# Side-chain substitutions in a minibinder against a halobacterial DUF7344 protein

The target was a DUF7344 domain-containing protein from Halobacteria.

Target sequence: MLDSSTLFDLLGERNRRRLLLLLCEEESVTVPDGLRTRGATAREDSGALGANPEDERGSDQLTLRLRHCHLPKLEEEGLVRWDREAGTVTRGPRFASVEPALELIAANPEKFPGDLL

Starting binder sequence: MSLLEKISEEQIKAIEEKAESFVDKLKGLSPEEQKEAIKKFDEELDAFLEKEFGDDVENYKFLFVLILLSFYNN

Computed backbone of the complex, before any changes:
């Protein structure tokens, strides 16, 4: 069982929490694009400018942190599975440890303090 | 059986009160002091959760930490 200090650090980063929340509803999440588009930016990359294959809308820093920090941390604890070639993230073998808590909070936003998003 | 099916409103409130009280103790501490306080709190938290819930302590511990973070960030 993870101790409180490890859990506080692991869950303390917003993008890690948002990814875990997405995985409660989605069988897979494409990273980084799936996480960026959840904000309902719905901002079409449809413009010709957005057609650049190397164009990572949003923050390049987010992409780097996801690949080098967040996904490795979550994967190490078994909370996610990360297919680096496909760029997809799915629930890991220990996801059941956090899923009920995330679902309870998501279902009762007015009952719980603050905004975890 | 999931946390959603097992936890009562009274149990949620107990977790919230414990988390809010602990956040108050963290206020005014340096980041390094906060890490030490959370580390020292771990044994107390495990004992509280075992007493209140018995089984599924890890699920309740995740819930506690998420609630703690909610108070901490606000």
């Amino acid at each position: 069982m993870l101790d409180s200090s490890t859990l506080f650090d692991l869950l303390g980063e917003r993008n890690r929490r948002r990814l875990l929340l997405l995985l409660c509803e989605e069988e897979s999440v494409t990273v980084p694009d799936g996480l960026r588009t959840r904000g309902a930016t719905a901002r079409e990359d449809s413009g010709a400018l957005g057609a650049n294959p190397e164009d990572e809308r949003g923050s390049d820093q987010l992409t780097l942190r996801l690949r080098h920090c967040h996904l490795p941390k979550l994967e190490e604890e078994g909370l996610v599975r990360w297919d680096r070639e496909a760029g997809t993230v799915t629930r890991g073998p220990r996801f059941a440890s956090v899923e009920p808590a995330l679902e309870l909070i998501a279902a009762n936003p007015e009952k719980f303090p603050g905004d975890l998003l | 059986m999931s946390l959603l099916e097992k936890i009562s409103e009274e149990q949620i409130k107990a977790i919230e009160e414990k988390a809010e009280s602990f956040v108050d103790k963290l206020k005014g501490l340096s980041p390094e002091e906060q890490k030490e306080a959370i580390k020292k709190f771990d044994e107390e938290l495990d004992a509280f959760l075992e007493k209140e819930f018995g089984d599924d302590v890890e699920n309740y511990k995740f819930l506690f930490v998420l609630i703690l973070l909610s108070f901490y960030n606000n």

All structures and binding effects described here were predicted by computation, and none was measured.

## Leu45→Ser

Leu45, in the binder's third helix, only grazed target Ser4. For the Ser45 mutant, predicted affinity declined. Serine remained at the margin of the interface, but binder Val65 lost target Leu11 and binder Leu68 lost target Phe8. A hydrophobic side chain here may help position the fourth helix, which carries both.

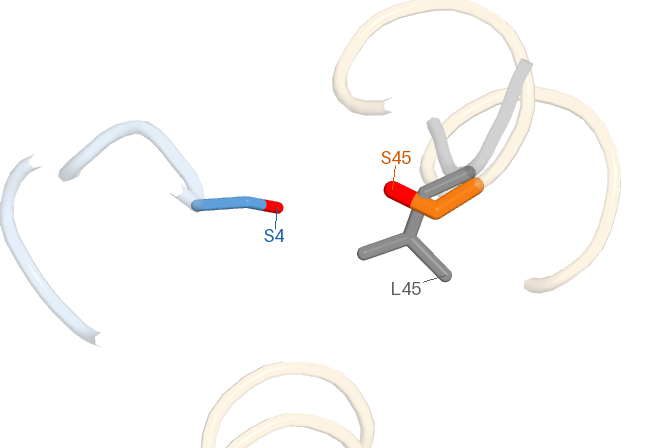
Leu45→Ser near target Ser4, with the old side chain gray, the new one orange and target residues blue. These views use one predicted model apiece and draw its polar contacts as dashes; only those that persist from model to model count as bonds in the text.

## Leu4→Ala, Leu45→Ile and Phe62→Ala

In the starting binder, Leu4 lay against target Glu103 and Leu104, Leu45 grazed target Ser4, and fourth-helix Phe62 contacted target Leu7, Leu11, Ser97 and Val98. Introducing these substitutions improved predicted binding, and the mutant became the baseline.

Ala4 kept only target Leu104, Ala62 kept only target Val98, and Ile45 remained marginal. Elsewhere, binder Leu63 gained target Phe112 and binder Val65 gained target Ser4. Removing the ring may have let the helix settle better, although no substitution could be credited individually.

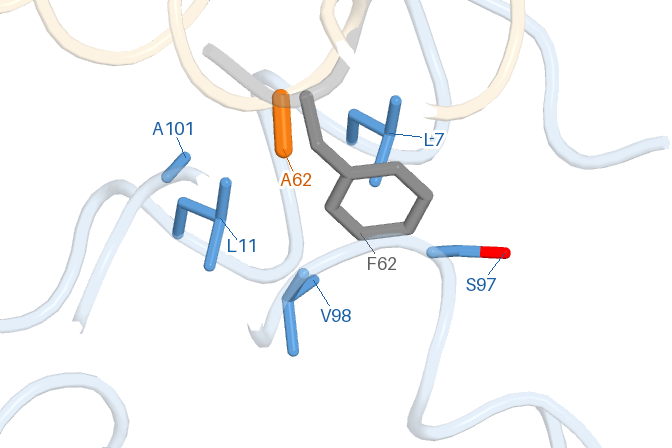
Phe62→Ala with target Leu7, Leu11, Ser97 and Val98.

## Glu16→Ile, Asp42→Glu and Ser70→Ala

Binder Glu16 grazed target Pro113. Third-helix Asp42 hydrogen-bonded to the backbone and side chain of target Ser4, while Ser70 bonded to target Asp115. The mutant was predicted to be about as able to bind as the baseline, which was retained.

Ile16 packed against target Phe112 and Pro113, but Ala70 lost the hydrogen bond. Glu42 preserved its bonds while placing negative charge near target Asp3. Gains and losses may have cancelled.

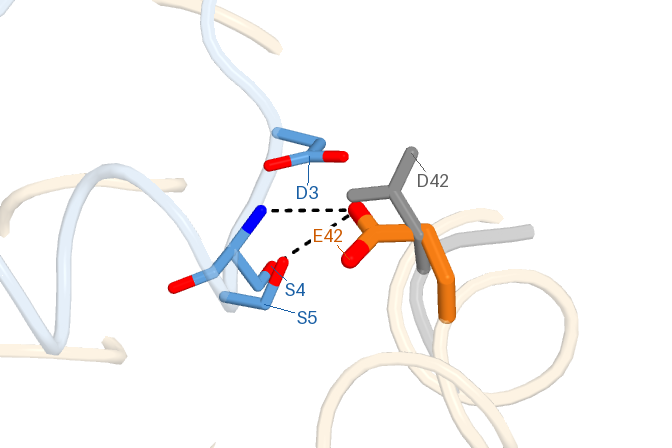
Asp42→Glu with target Asp3, Ser4 and Ser5.

## Ile12→Glu, Ile38→Val and Asp42→Tyr

Binder Ile12 contacted target Lys111 and Phe112, Ile38 covered target Ser4, Ser5 and Phe8, and Asp42 bonded to target Ser4. Together, the substitutions were predicted to be strongly destabilizing for binding. No reliable complex was obtained, so new contacts could not be assigned. Losing hydrophobic surface and the carboxylate together was a plausible cause.

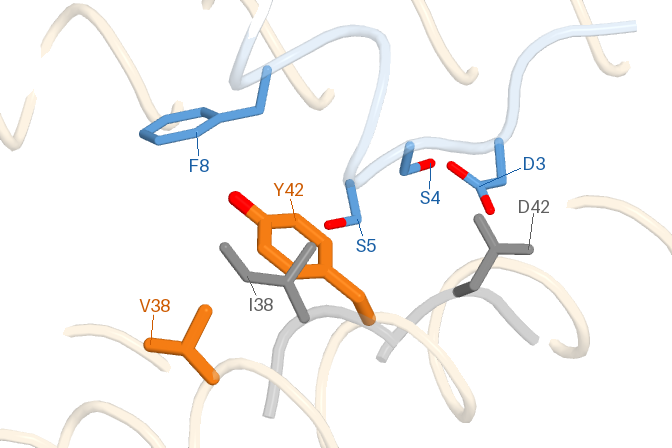
Asp42→Tyr and Ile38→Val with target Asp3, Ser4, Ser5 and Phe8.

## Asp42→His and Leu69→Val

Asp42 held target Ser4, and fourth-helix Leu69 rested on target Phe8, Leu11 and Gly12. For this mutant, computed affinity fell sharply. Val69 kept the same partners, whereas His42 made no consistent target contact and binder Lys61 lost target Asp3 and Ser4. This suggested the missing carboxylate as the main cause, without excluding an effect of the smaller valine.

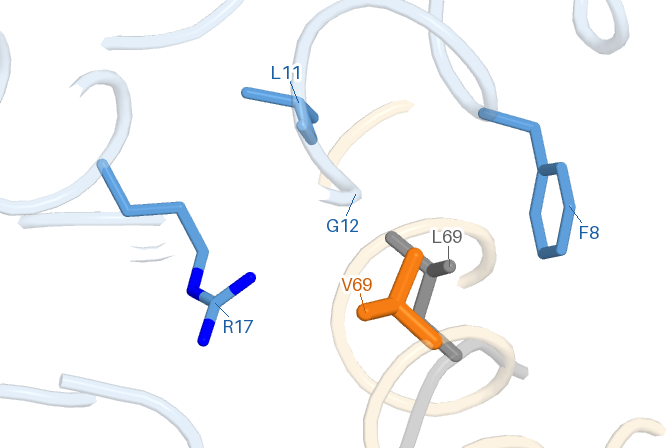
Leu69→Val with target Phe8, Leu11 and Gly12.

## Ile12→Ala, Asp42→Glu and Leu66→Trp

Fourth-helix Leu66 sat among target Leu11, Ile105 and Leu116, while Ile12 contacted target Lys111 and Phe112, and Asp42 bonded to target Ser4. The substitutions brought a decline in predicted binding.

Trp66 lost target Leu11 but reached Arg17, Leu21, Leu102 and Leu117. Ala12 kept only target Phe112, Glu42 again approached target Asp3, and binder Ser70 lost its hydrogen bond. The large ring may have displaced nearby interactions, but its effect was not isolated.

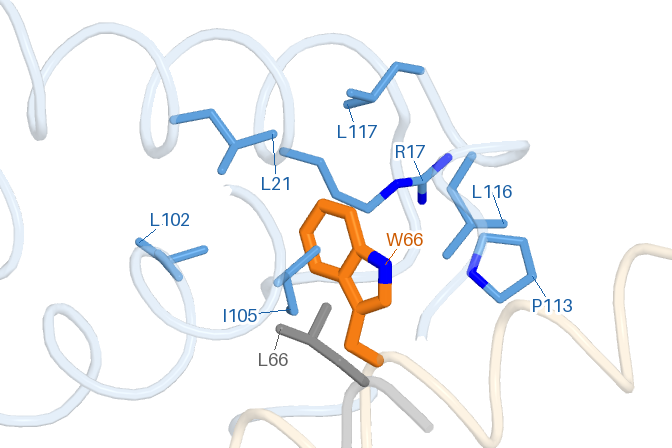
Leu66→Trp with target Arg17, Leu21, Leu102, Ile105 and Leu116.

## Ile12→Met, Asn59→Phe and Asn74→Lys

Ile12 lay on target Lys111 and Phe112, Asn59 grazed target Pro100, and C-terminal Asn74 hydrogen-bonded to target Asp115. This mutant was expected to be less able to bind.

Phe59 packed against target Pro100 and Ala101, Met12 shifted to target Leu104, and Lys74 touched target Pro113 without pairing with Asp115. Binder Leu63 lost target Ile105 and Phe112. The added aromatic contact apparently did not offset these losses.

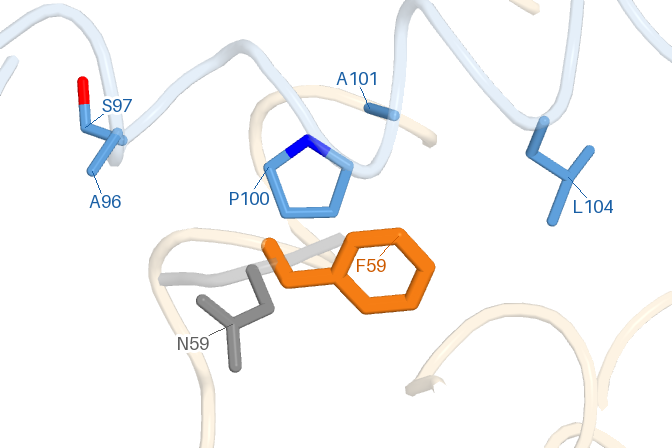
Asn59→Phe with target Pro100 and Ala101.

## Ile38→Arg, Asp42→Glu and Leu66→Arg

Ile38 covered target Ser4, Ser5 and Phe8, Asp42 bonded to target Ser4, and Leu66 contacted target Leu11, Ile105 and Leu116. The combination was modelled as severely destabilizing for binding, and no dependable binding orientation emerged. Because Glu42 had been tolerated in one earlier mutant, placing arginines against largely nonpolar surface was the likelier cause.

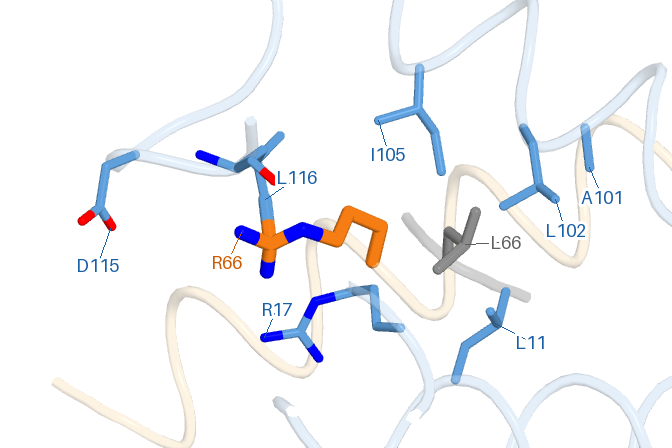
Leu66→Arg with target Leu11, Ile105 and Leu116.

## Leu69→Tyr

Leu69 rested on target Phe8, Leu11 and Gly12. For the Tyr69 mutant, predicted affinity decreased. Tyrosine extended to target Arg17 and Leu116 but lost Leu11, and binder Tyr72 lost target Phe8. The shallow surface over the target glycine probably suited a compact aliphatic group better than a long ring.

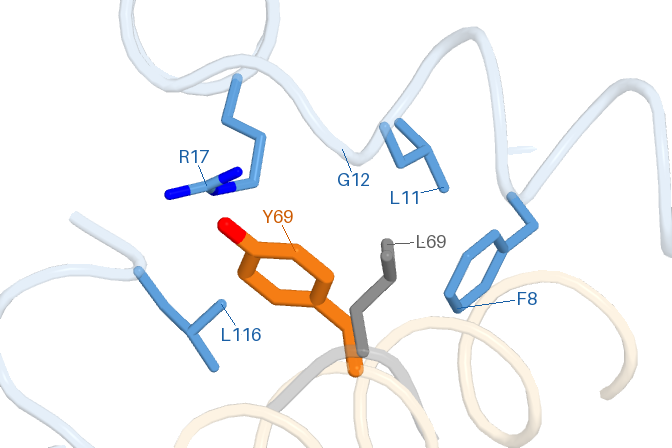
Leu69→Tyr with target Phe8, Leu11, Gly12, Arg17 and Leu116.

## Lys39→His, Ile45→Asp and Asn74→Phe

Binder Lys39 and Ile45 lightly touched target Ser5 and Ser4, respectively, and Asn74 bonded to target Asp115. Introducing the substitutions caused a large drop in predicted binding.

His39 remained peripheral, Asp45 had no stable target contact, and Phe74 exchanged the hydrogen bond for packing on target Arg17 and Leu116. In view of the Ser45 result, a charge at position 45 may have disturbed the binder's own packing.

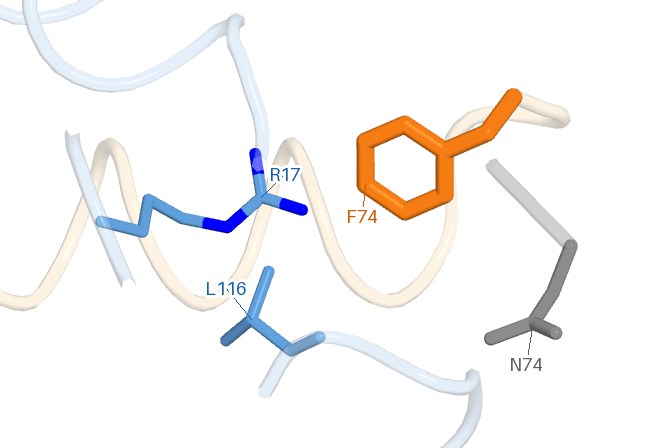
Asn74→Phe with target Arg17 and Leu116, the old binder superimposed on the new pose.

## Ala4→Leu and Leu63→Ile

First-helix Ala4 touched target Leu104, and fourth-helix Leu63 spanned target Ala101, Leu104, Ile105 and Phe112. The mutant was predicted to bind less well. Leu4 added target Ala107, but Ile63 lost target Ile105 and Phe112, and binder Leu66 and Ser70 lost their interactions with target Leu116 and Asp115. Isoleucine branches closer to the backbone and may have lacked leucine's reach.

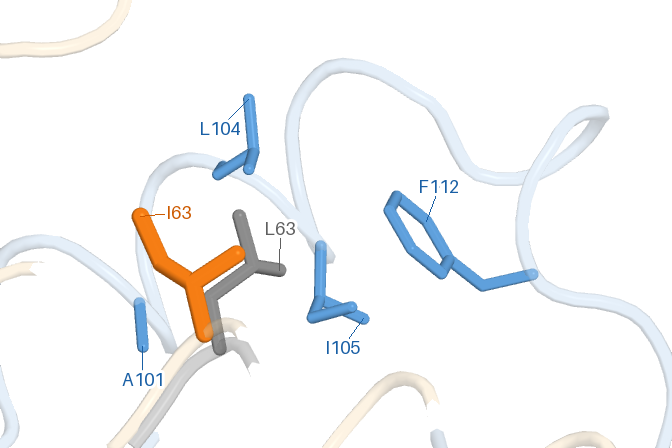
Leu63→Ile with target Ala101, Leu104, Ile105 and Phe112.

## Leu63→Glu

Leu63 occupied the nonpolar patch formed by target Ala101, Leu104, Ile105 and Phe112. Glutamate was computed to be strongly destabilizing for binding. It lost the same partners as isoleucine had, Ile105 and Phe112 of the target. The larger penalty probably reflected the cost of removing water from a carboxylate in hydrophobic surroundings.

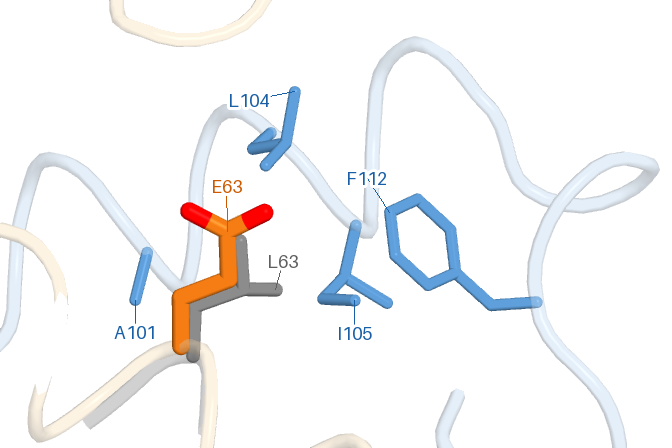
Leu63→Glu with target Ala101, Leu104, Ile105 and Phe112.

## Glu9→Asp and Ala62→Arg

Second-helix Glu9 contacted target Lys111, and Ala62 touched target Val98. For this mutant, modelled affinity dropped steeply. The shorter Asp9 scarcely reached the lysine. Arg62 contacted target Leu7, Ser97 and Val98, much as the original phenylalanine had, while binder Leu66 lost target Leu116. Bulk and charge at position 62 probably fitted poorly, although Asp9 may have contributed.

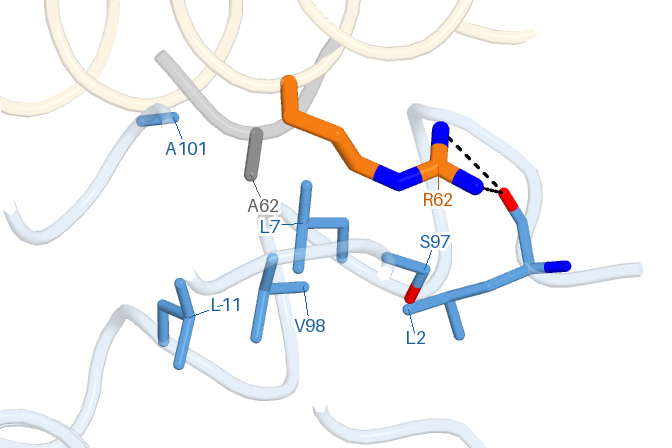
Ala62→Arg with target Leu7, Ser97 and Val98.

## Gln34→Arg

Third-helix Gln34 made no consistent contact with the target. Introducing arginine improved predicted binding, and this mutant became the baseline. Arg34 packed against target Phe8, and the backbone of binder Lys35 gained a hydrogen bond to target Ser5. Arginine's length and flat, charged tip likely suited the aromatic ring, possibly through a cation–π interaction.

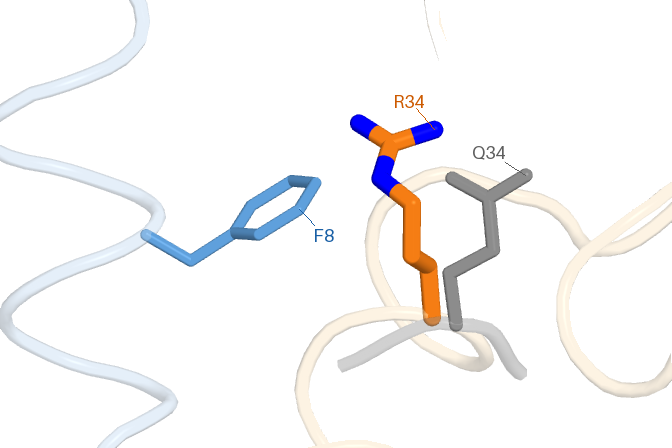
Gln34→Arg with target Phe8.

## Leu66→Val

Leu66 bridged target Leu11, Ile105 and Leu116. The Val66 mutant was predicted to be less able to bind than the new baseline. Valine no longer reached target Leu11, and binder Ser70 lost its bond to target Asp115. Together with the tryptophan and arginine mutants, this suggested a site suited to a nonpolar group of leucine's size.

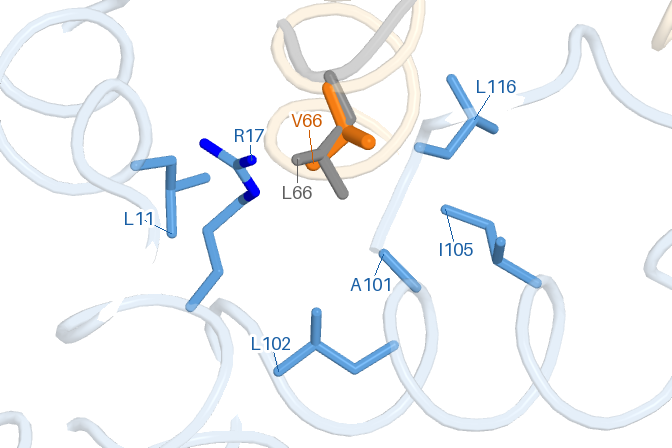
Leu66→Val with target Leu11, Ile105 and Leu116.

## Glu16→Tyr, Ile45→Ser and Tyr72→Met

Glu16 grazed target Lys111 and Pro113, Ile45 grazed target Ser4, and Tyr72 packed on target Phe8. The set was predicted to be destabilizing for binding.

Tyr16 contacted target Phe112 and hydrogen-bonded to the Pro113 backbone, Ser45 bonded to target Ser4, and Met72 kept target Phe8. However, binder Arg34 lost Phe8 and binder Leu66 lost target Leu116. As in the single Ser45 mutant, weakened hydrophobic support may have been responsible.

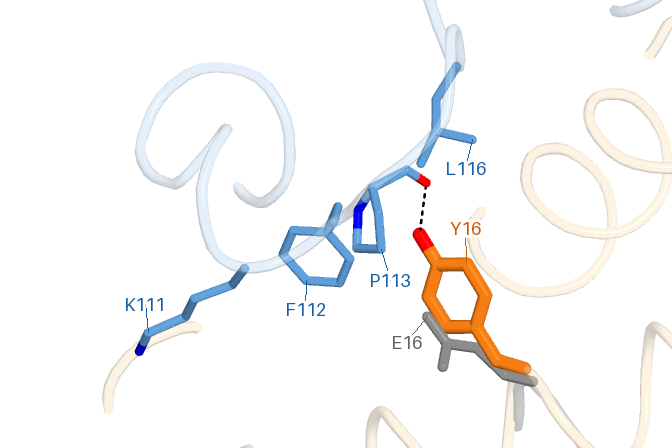
Glu16→Tyr with target Lys111, Phe112 and Pro113.

## Met1→Ser and Leu69→Ile

Binder Met1 had no stable target contact, and Leu69 lay on target Phe8, Leu11 and Gly12. For this mutant, predicted affinity rose, and it became the baseline.

Ser1 also made no stable contact, and Ile69 kept leucine's partners. Binder Leu63 gained target Leu104, and binder Ser70 gained target Leu116. Isoleucine may have seated the helix better, but the contacts did not clearly explain the gain or separate the substitutions.

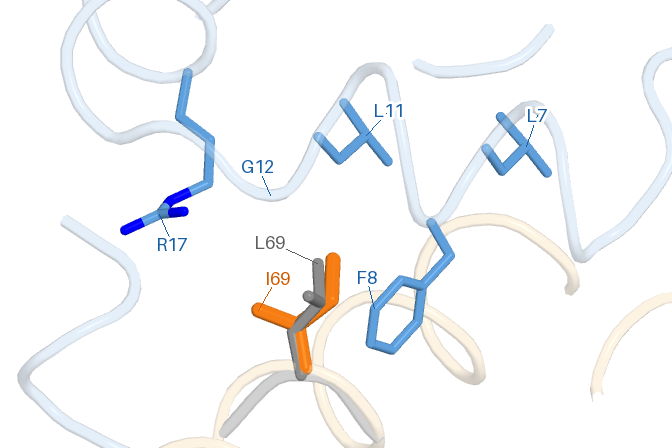
Leu69→Ile with target Phe8, Leu11 and Gly12.

## Val65→Tyr

Fourth-helix Val65 fitted against target Ser4, Leu7 and Phe8. Introducing tyrosine greatly reduced predicted binding. Tyr65 kept these partners and added a hydrogen bond to Ser4, but binder Lys35 and Lys39 lost target Ser5, and binder Asp42 lost target Asp3. The ring probably wedged the binder's third helix away from the target.

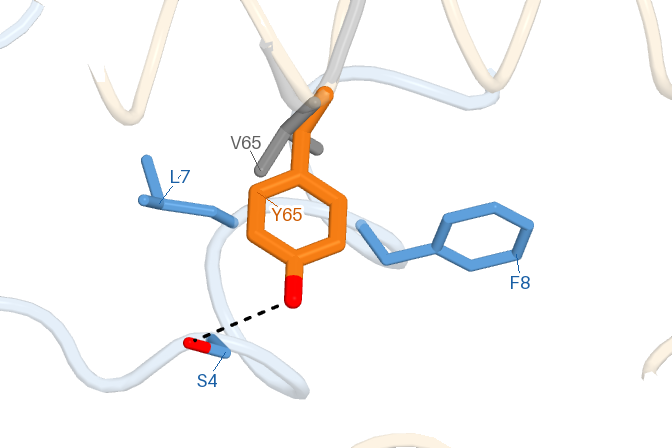
Val65→Tyr with target Ser4, Leu7 and Phe8.

## Ala4→Gln, Arg34→Gln and Asn59→His

Ala4 grazed target Leu104 and Asn108, Arg34 packed on target Phe8, and Asn59 contacted target Pro100. This mutant was expected to bind less well than the baseline.

Gln4 hydrogen-bonded to target Asn108 and His59 to the backbone of target Ala96. Gln34, however, hardly touched Phe8, and binder Lys35 lost its bond to target Ser5. Reversal of the earlier arginine gain probably outweighed the new bonds.

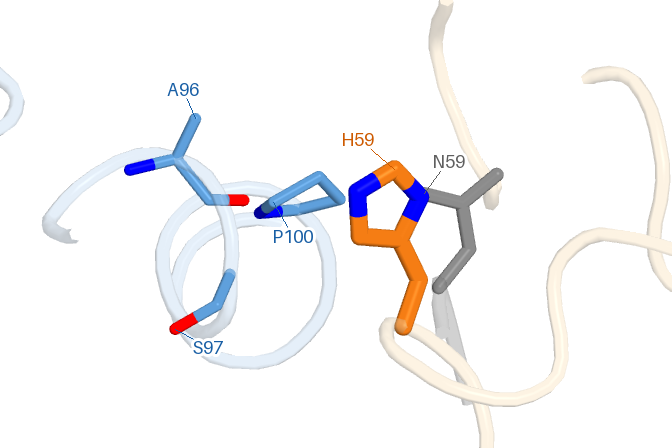
Asn59→His with target Ala96, Ser97 and Pro100.

## Final design and interface preferences

The best design carried Met1→Ser, Leu4→Ala, Gln34→Arg, Leu45→Ile, Phe62→Ala and Leu69→Ile. Its complex was modelled with confidence, and it was predicted to bind far better than the starting binder.

Final binder sequence: SSLAEKISEEQIKAIEEKAESFVDKLKGLSPEERKEAIKKFDEEIDAFLEKEFGDDVENYKALFVLILISFYNN

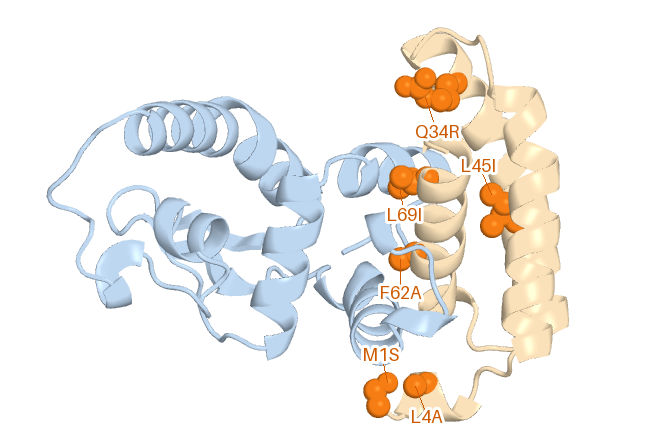
The final complex, with the target pale blue, the binder pale orange and side chains that differ from the start as orange spheres.

The predictions favored a closely fitted aliphatic face on the binder's fourth helix. Leu63 covered target Ala101, Leu104, Ile105 and Phe112, and Leu66 bridged target Leu11, Ile105 and Leu116. Compact Val65 and Ile69 suited the surface around target Phe8. The best designs also had alanine at position 62 and a hydrophobic residue at position 45.

Around this core, the models favored Arg34 against target Phe8 and a carboxylate at position 42 bonding to target Ser4. Ile38 on target Phe8, Ile12 on target Phe112, and the bonds from Ser70 and Asn74 to target Asp115 were retained, although none was tested alone.

The predictions argued against charge on the hydrophobic face, tyrosine at position 65 or 69, a shorter side chain at 66 and a polar one at 45. Added contacts rarely appeared to help when they came at the expense of existing packing.